Q: What surface does this minibinder cover on its target, an anti-sigma factor antagonist from Nostocales?

The target is: MQAVVDYPKITVISPQGCLNATNALEFETNLTKALAKDGISILLVDLESVESIDSVGLMALVSALKLAQKLGKRFSLCSVSPSLKIIFELTQLDRVFEICERKPVFEAACLSMEEATTMAYA

The starting binder is: GESEIIFRIADKDPKAYLILFIFILEKYEGKLEPRRIEEGGKVRKELIIRNLKNGEVYVFRKDKEKDIIEIRFFEIQ

Structure prediction before any mutation:
């Protein structure tokens, strides 16, 4: 017996350096394009290489969250540095965003779900 | 001549605070400067938002005992 299986599909965006006015529009566009693609159910933003974020960079993340909520898609952040954690804590955005510790842990959890599903149908 | 305005938002109304914070962000092309400060064995966390065009500064501090976020504004002029 075969069934249609809906796998979680993850897109990862890994910005680097300083998220500021020079690149925030491009960053926001990349997030919204990734969220808008058919077949994508999860967008993960890996902040490991982000050194700093200014107001427009933070607003790009908020805009992406709002779009993900409208599309019924999961939007998560990971690898948030101690400095960025202070920003999220004092803005209360840590109460709004889903934040996981590290990308490999998040991806491994999603991969294990795919492997379990594949075994069920093999 | 700097002036200081203290703005206090209760943690129990995060929707009102988020609206104010977004309003500040939308008006400013601003640098966000998180800081960890140690004084007398206590650790305090601050967020400084600095307007890059005019130098105006907002300083955010969370007072966990009173369940509020204190916002101080410094106007250069």

A: It covers a largely hydrophobic patch, including target L58, M59, I86, I87 and L90, bordered by polar D54, S55, E89, Q92 and R95. All structures and binding outcomes here are computed predictions, not measurements.

Q: The first variant makes binder replacements E29->R, P34->A, R35->S and R36->N. P34 rests on target S83, I86 and I87; the others only graze the target. What happens?

A: It comes out far behind the start in the prediction, with no reliable placement. Losing the proline's contacts and rigidity may be responsible.

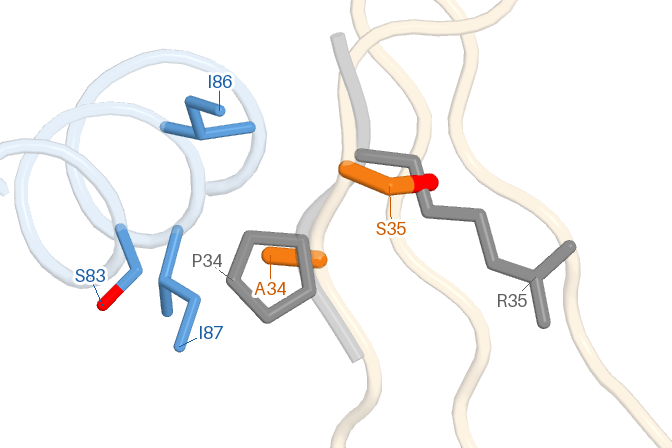
P34->A and R35->S near target S83, I86 and I87, with old side chains gray, new ones orange and target residues blue. Here and below, any dashes link polar atoms that lie close in one sampled model; the text goes by what most predictions agree on, which may be fewer bonds.

Q: What about G30->S, R35->W, K45->Y and F60->I? G30 hydrogen-bonds to target S55, K45 contacts I86 and pairs with E89, and the others touch lightly.

A: This comes out behind in the prediction. Serine keeps the backbone bonds and tyrosine still meets target I86, but the lost salt bridge probably costs something.

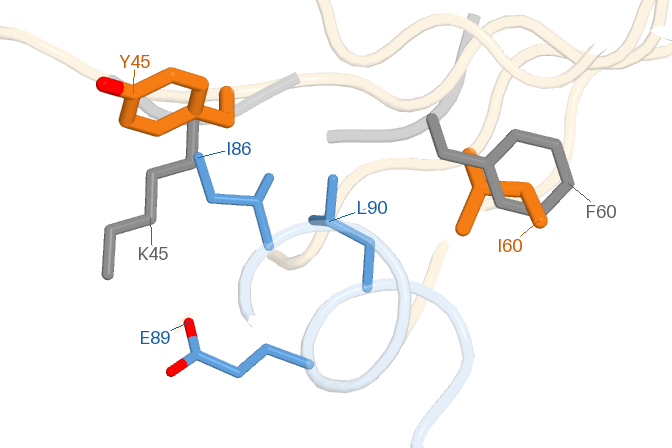
K45->Y and F60->I near target I86, E89 and L90.

Q: And D11->E, P14->L, Y17->F and L18->H? D11 bonds to target Q92 and R95, P14 touches R95, Y17 bonds to L90's backbone, and L18 touches V96.

A: The variant comes out far ahead in the prediction and becomes the current lead. Binder H18 hydrogen-bonds to target T91's backbone and contacts Q92, L93 and V96, while binder L14 spans Q92 and R95. This fuller fit may outweigh the bonds lost at positions 11 and 17.

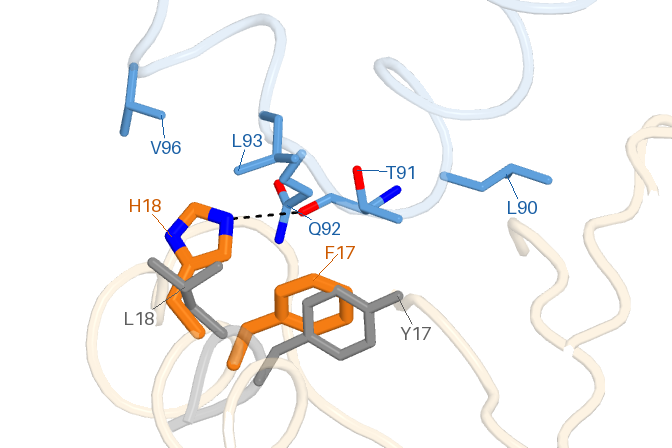
Y17->F and L18->H near target L90, T91, Q92, L93 and V96.

Q: Building on that, what of L25->F, E26->S, L47->M and K62->H? L25 contacts target S55, L58 and M59, E26 grazes M59, L47 contacts I87 and L90, and K62 pairs with E89.

A: In the prediction it comes out far behind. Phenylalanine and methionine keep the leucines' partners, though perhaps fitting less well, and histidine loses the salt bridge.

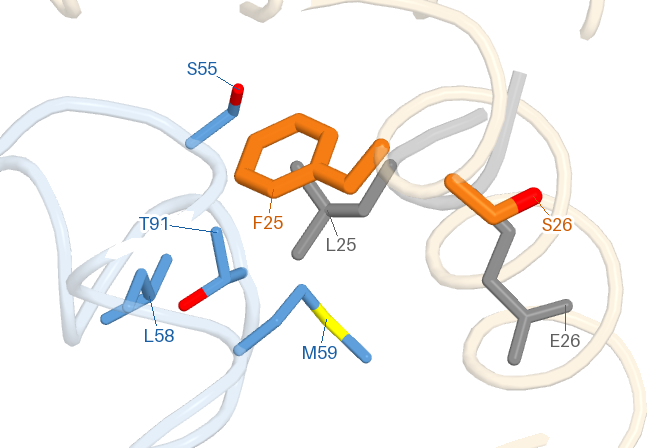
L25->F and E26->S near target S55, L58 and M59.

Q: How do P34->D, K45->S, F60->I and I69->S fare? P34 and K45 share target I86, F60 meets L90, and I69 meets Q92.

A: They come out far behind in the prediction. Binder S69 bonds to Q92, but both salt bridges to target E89 disappear, and aspartate probably suits the proline's greasy site poorly.

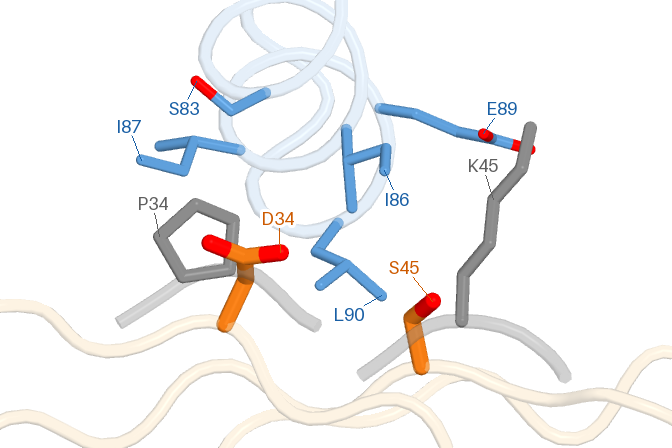
P34->D and K45->S near target S83, I86, I87 and E89.

Q: Consider I22->F, E26->R, E29->G and E56->N. I22 contacts target M59, which E26 grazes; E29 lies against target A21 and near D54; E56 has no lasting contact.

A: This comes out ahead in the prediction and is now the current lead. Binder F22 reaches target V62 as well as M59, and glycine removes a negative charge beside D54. Either could help, despite some lost contact with target L58 and V96.

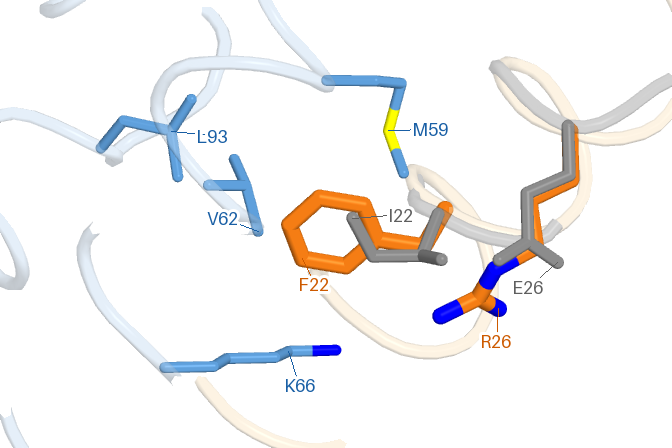
I22->F and E26->R near target M59 and V62.

Q: From there, what about R26->M, P34->A, R36->D and E46->V? Only P34 has substantial contacts, with target S83, I86 and I87.

A: The combination comes out far behind in the prediction. Alanine retains only I86, suggesting it is too small for the site.

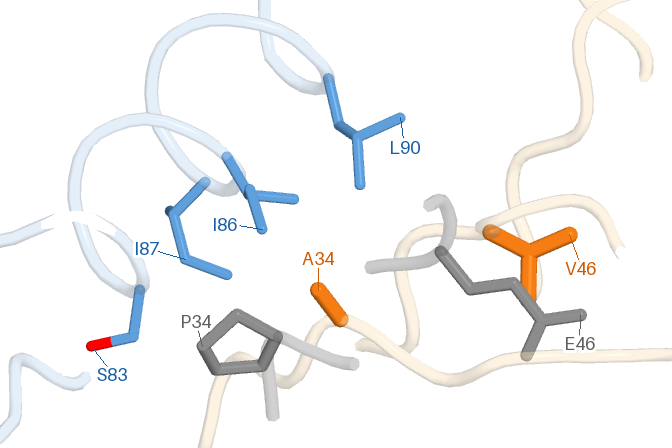
P34->A and E46->V near target S83, I86, I87 and L90.

Q: And E11->H, F21->S, P34->T and K62->V? E11 pairs with target R95, F21 touches T91, P34 touches I86 and I87, and K62 pairs with E89.

A: With no dependable pose, it comes out far behind in the prediction. Removing two salt bridges along with hydrophobic contacts is plausibly too much.

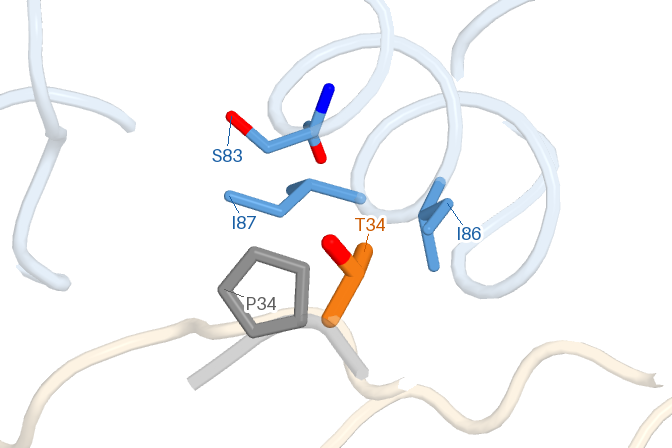
P34->T, overlaid on the earlier pose, near target S83, I86 and I87.

Q: What follows from K12->L, L25->W, P34->E and F60->W? L25 contacts target S55 and M59, P34 sits on I86 and I87, and the others touch lightly.

A: This variant comes out far behind in the prediction, its placement uncertain. Tryptophan may crowd the interface, and glutamate brings charge to a nonpolar site.

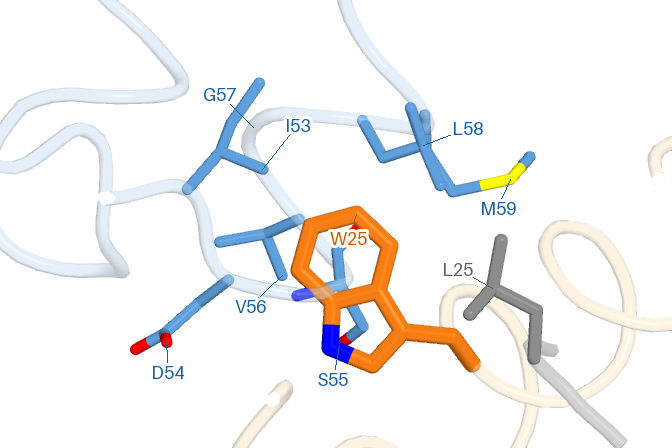
L25->W, overlaid on the earlier pose, near target S55, L58 and M59.

Q: Take L14->S, G30->N, L32->Q and K62->R. L14 touches target Q92 and R95, G30 bonds to S55, L32 spans I53, D54, S55, L58 and I87, and K62 pairs with E89.

A: It comes out far behind in the prediction. New hydrogen bonds form to target Q92, S55 and E89, but apparently cannot replace glycine's backbone pairing, the leucines' packing and the salt bridge.

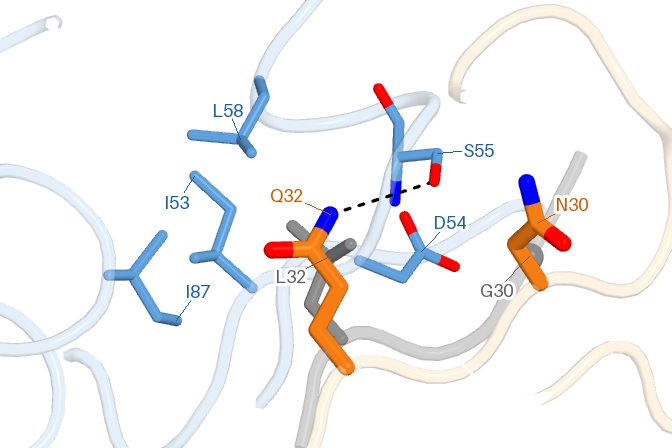
L32->Q and G30->N near target I53, D54, S55, L58 and I87.

Q: How about F17->L, L25->H, P34->N and R36->W? F17 lies on target T91 and Q92, L25 on S55 and M59, and P34 on I86, which R36 grazes.

A: They come out far behind in the prediction, and no trustworthy pose emerges. Making two hydrophobic contacts polar is a likely cause.

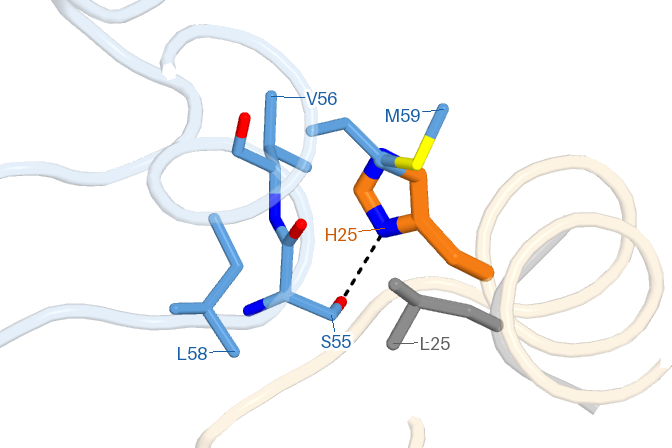
L25->H near target S55, V56, L58 and M59.

Q: And H18->W, G30->A, L32->N and R36->I? H18 bonds to target T91, G30 bonds to S55, L32 reaches L58 and I87, and R36 grazes I86.

A: In the prediction, this comes out far behind. Tryptophan and alanine preserve those bonds. Asparagine bonds to target I53 and D54 but leaves L58 and I87, again suggesting that polar bonds cannot substitute for packing here.

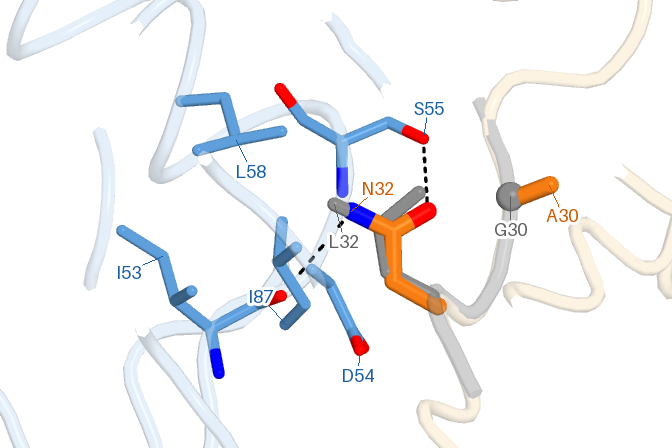
L32->N and G30->A near target I53, D54, S55, L58 and I87.

Q: What of F17->W, L25->M, R36->Y and L47->F? F17 contacts target T91 and Q92, L25 contacts S55 and M59, R36 brushes I86, and L47 contacts I87 and L90.

A: The set comes out far behind in the prediction. The rings add contacts, including tryptophan's bond to target T91, but binder K62 loses its salt bridge and E11 a backbone bond. Extra bulk may shift the fit.

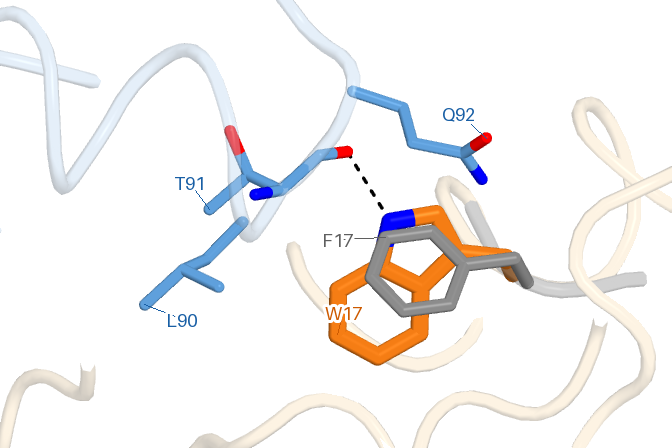
F17->W near target L90, T91 and Q92.

Q: Then R26->V, L32->Y, L47->M and F60->I? L32 bridges target I53 and I87, L47 covers I87 and L90, F60 skims L90, and R26 has no regular partner.

A: These come out far behind in the prediction. Tyrosine loses target I53 and methionine loses L90, though isoleucine settles against it. Leucine's shape may matter at both sites.

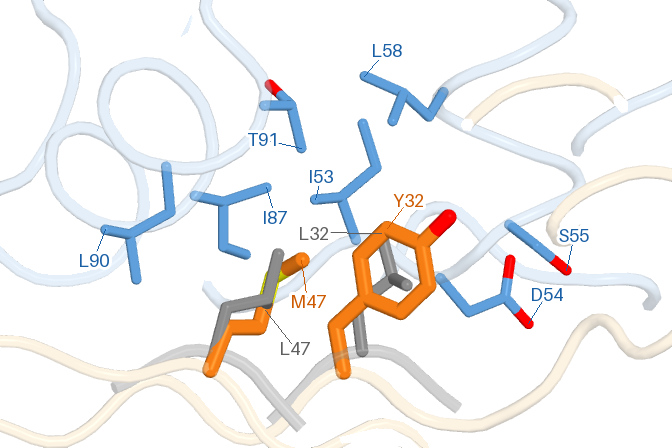
L32->Y and L47->M near target I53, L58, I87 and L90.

Q: What about L14->K, F21->L, K31->D and V59->I? L14 touches target Q92 and R95, F21 touches T91, K31 grazes D54, and V59 has no stable contact.

A: It comes out about level in the prediction, so the current lead stays. Leucine keeps the T91 contact. Like charges now approach target R95 and D54, perhaps tolerated because water screens them.

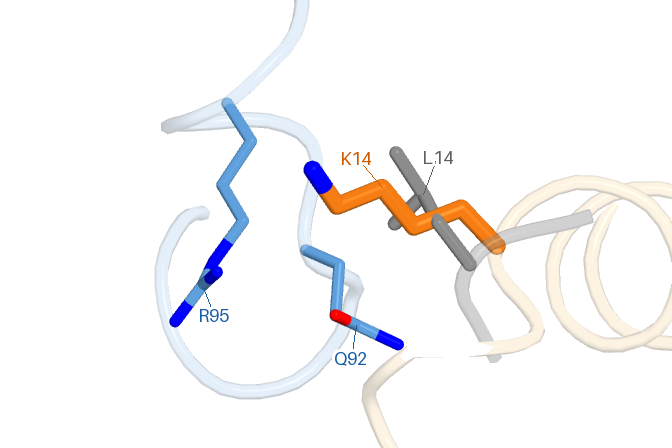
L14->K near target Q92 and R95.

Q: And F22->A, L25->H, P34->A and K62->R? F22 and L25 share target M59, P34 rests on I86 and I87, and K62 pairs with E89.

A: Lacking a reliable placement, the variant comes out far behind in the prediction. It probably gives up too much hydrophobic surface.

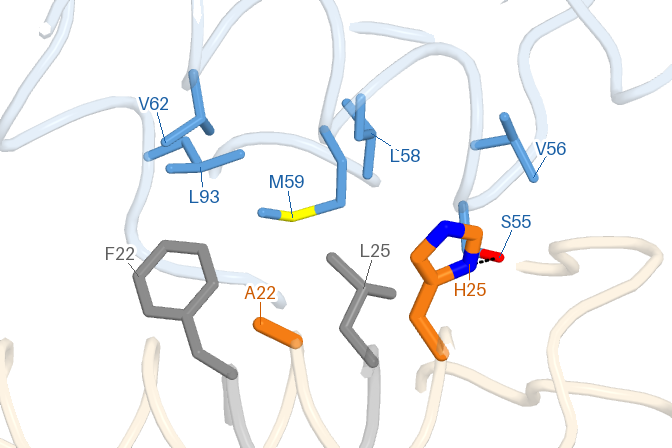
L25->H and F22->A near target S55, M59 and V62.

Q: How do E11->W, F22->T, R36->E and F60->L do? E11 bonds to target Q92 and R95, F22 covers M59 and V62, and the others touch lightly.

A: They come out far behind in the prediction. Tryptophan merely brushes Q92 and threonine misses V62, so losses at either site could contribute.

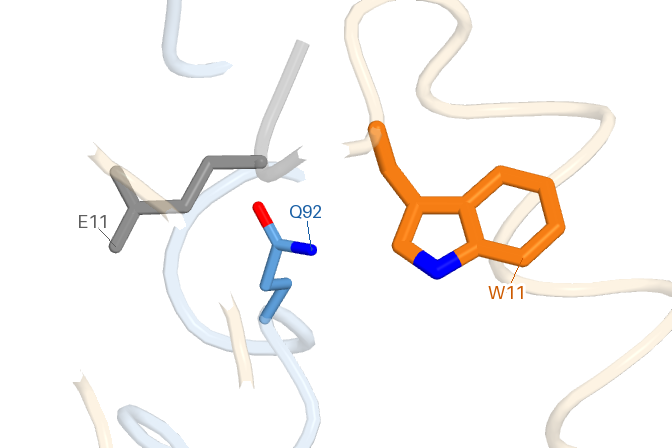
E11->W near target Q92, with the old binder overlaid on the new pose.

Q: What happens with E11->N, K12->Q, K45->R and F60->L? E11 pairs with target R95, which K12 grazes; K45 meets I86 and E89; F60 skims L90.

A: This comes out behind in the prediction. Arginine keeps the E89 salt bridge and, like leucine, rests on target L90. The cost may lie in the lost R95 salt bridge, or in binder P34 leaving target S83 and I86.

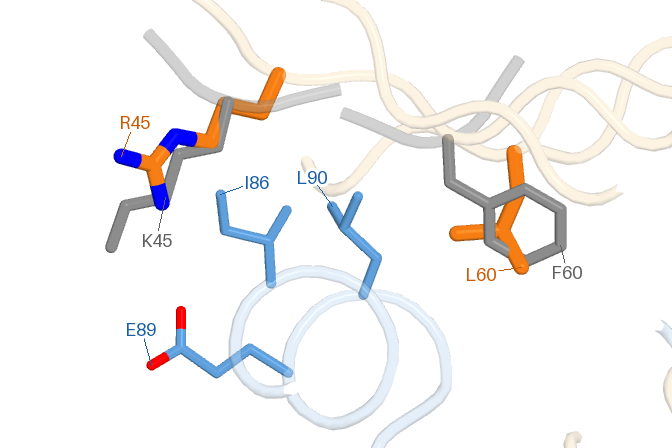
K45->R and F60->L near target I86, E89 and L90.

Q: Which design is best overall?

A: The one carrying D11->E, P14->L, Y17->F, L18->H, I22->F, E26->R, E29->G and E56->N. It comes out far ahead of the start in the prediction, with a confidently modelled interface.

Its sequence is: GESEIIFRIAEKDLKAFHILFFFILRKYGGKLEPRRIEEGGKVRKELIIRNLKNGNVYVFRKDKEKDIIEIRFFEIQ

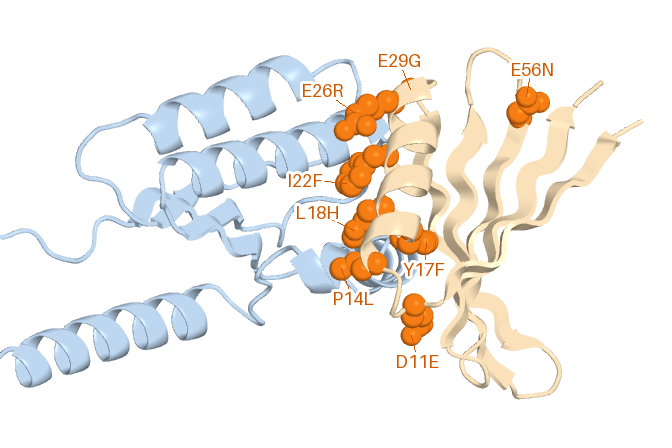
The final complex, with the target pale blue, the binder pale orange and changed side chains as orange spheres.

Q: What does this target want from a binder?

A: Replacements always come in groups here, so individual roles are inferred. The predictions favor a compact hydrophobic center: binder L25 on target S55 and M59, L32 between I53, L58 and I87, P34 on S83, I86 and I87, and L47 on I87 and L90. Every variant replacing one of these falls far behind.

Along the binder's helix, they favor nonpolar L14 and F17 against target Q92, a hydrogen-bond donor at 18 for T91's backbone, and an aromatic ring at 22 reaching M59 and V62. Position 21 appears to accept phenylalanine or leucine. Around the edge, they favor a small residue at 30 whose backbone pairs with target S55, acidic E11 facing target R95, and basic K45 and K62 facing target E89.

They disfavor polar or oversized side chains in the center, and giving up those salt bridges, even when new contacts appear in exchange.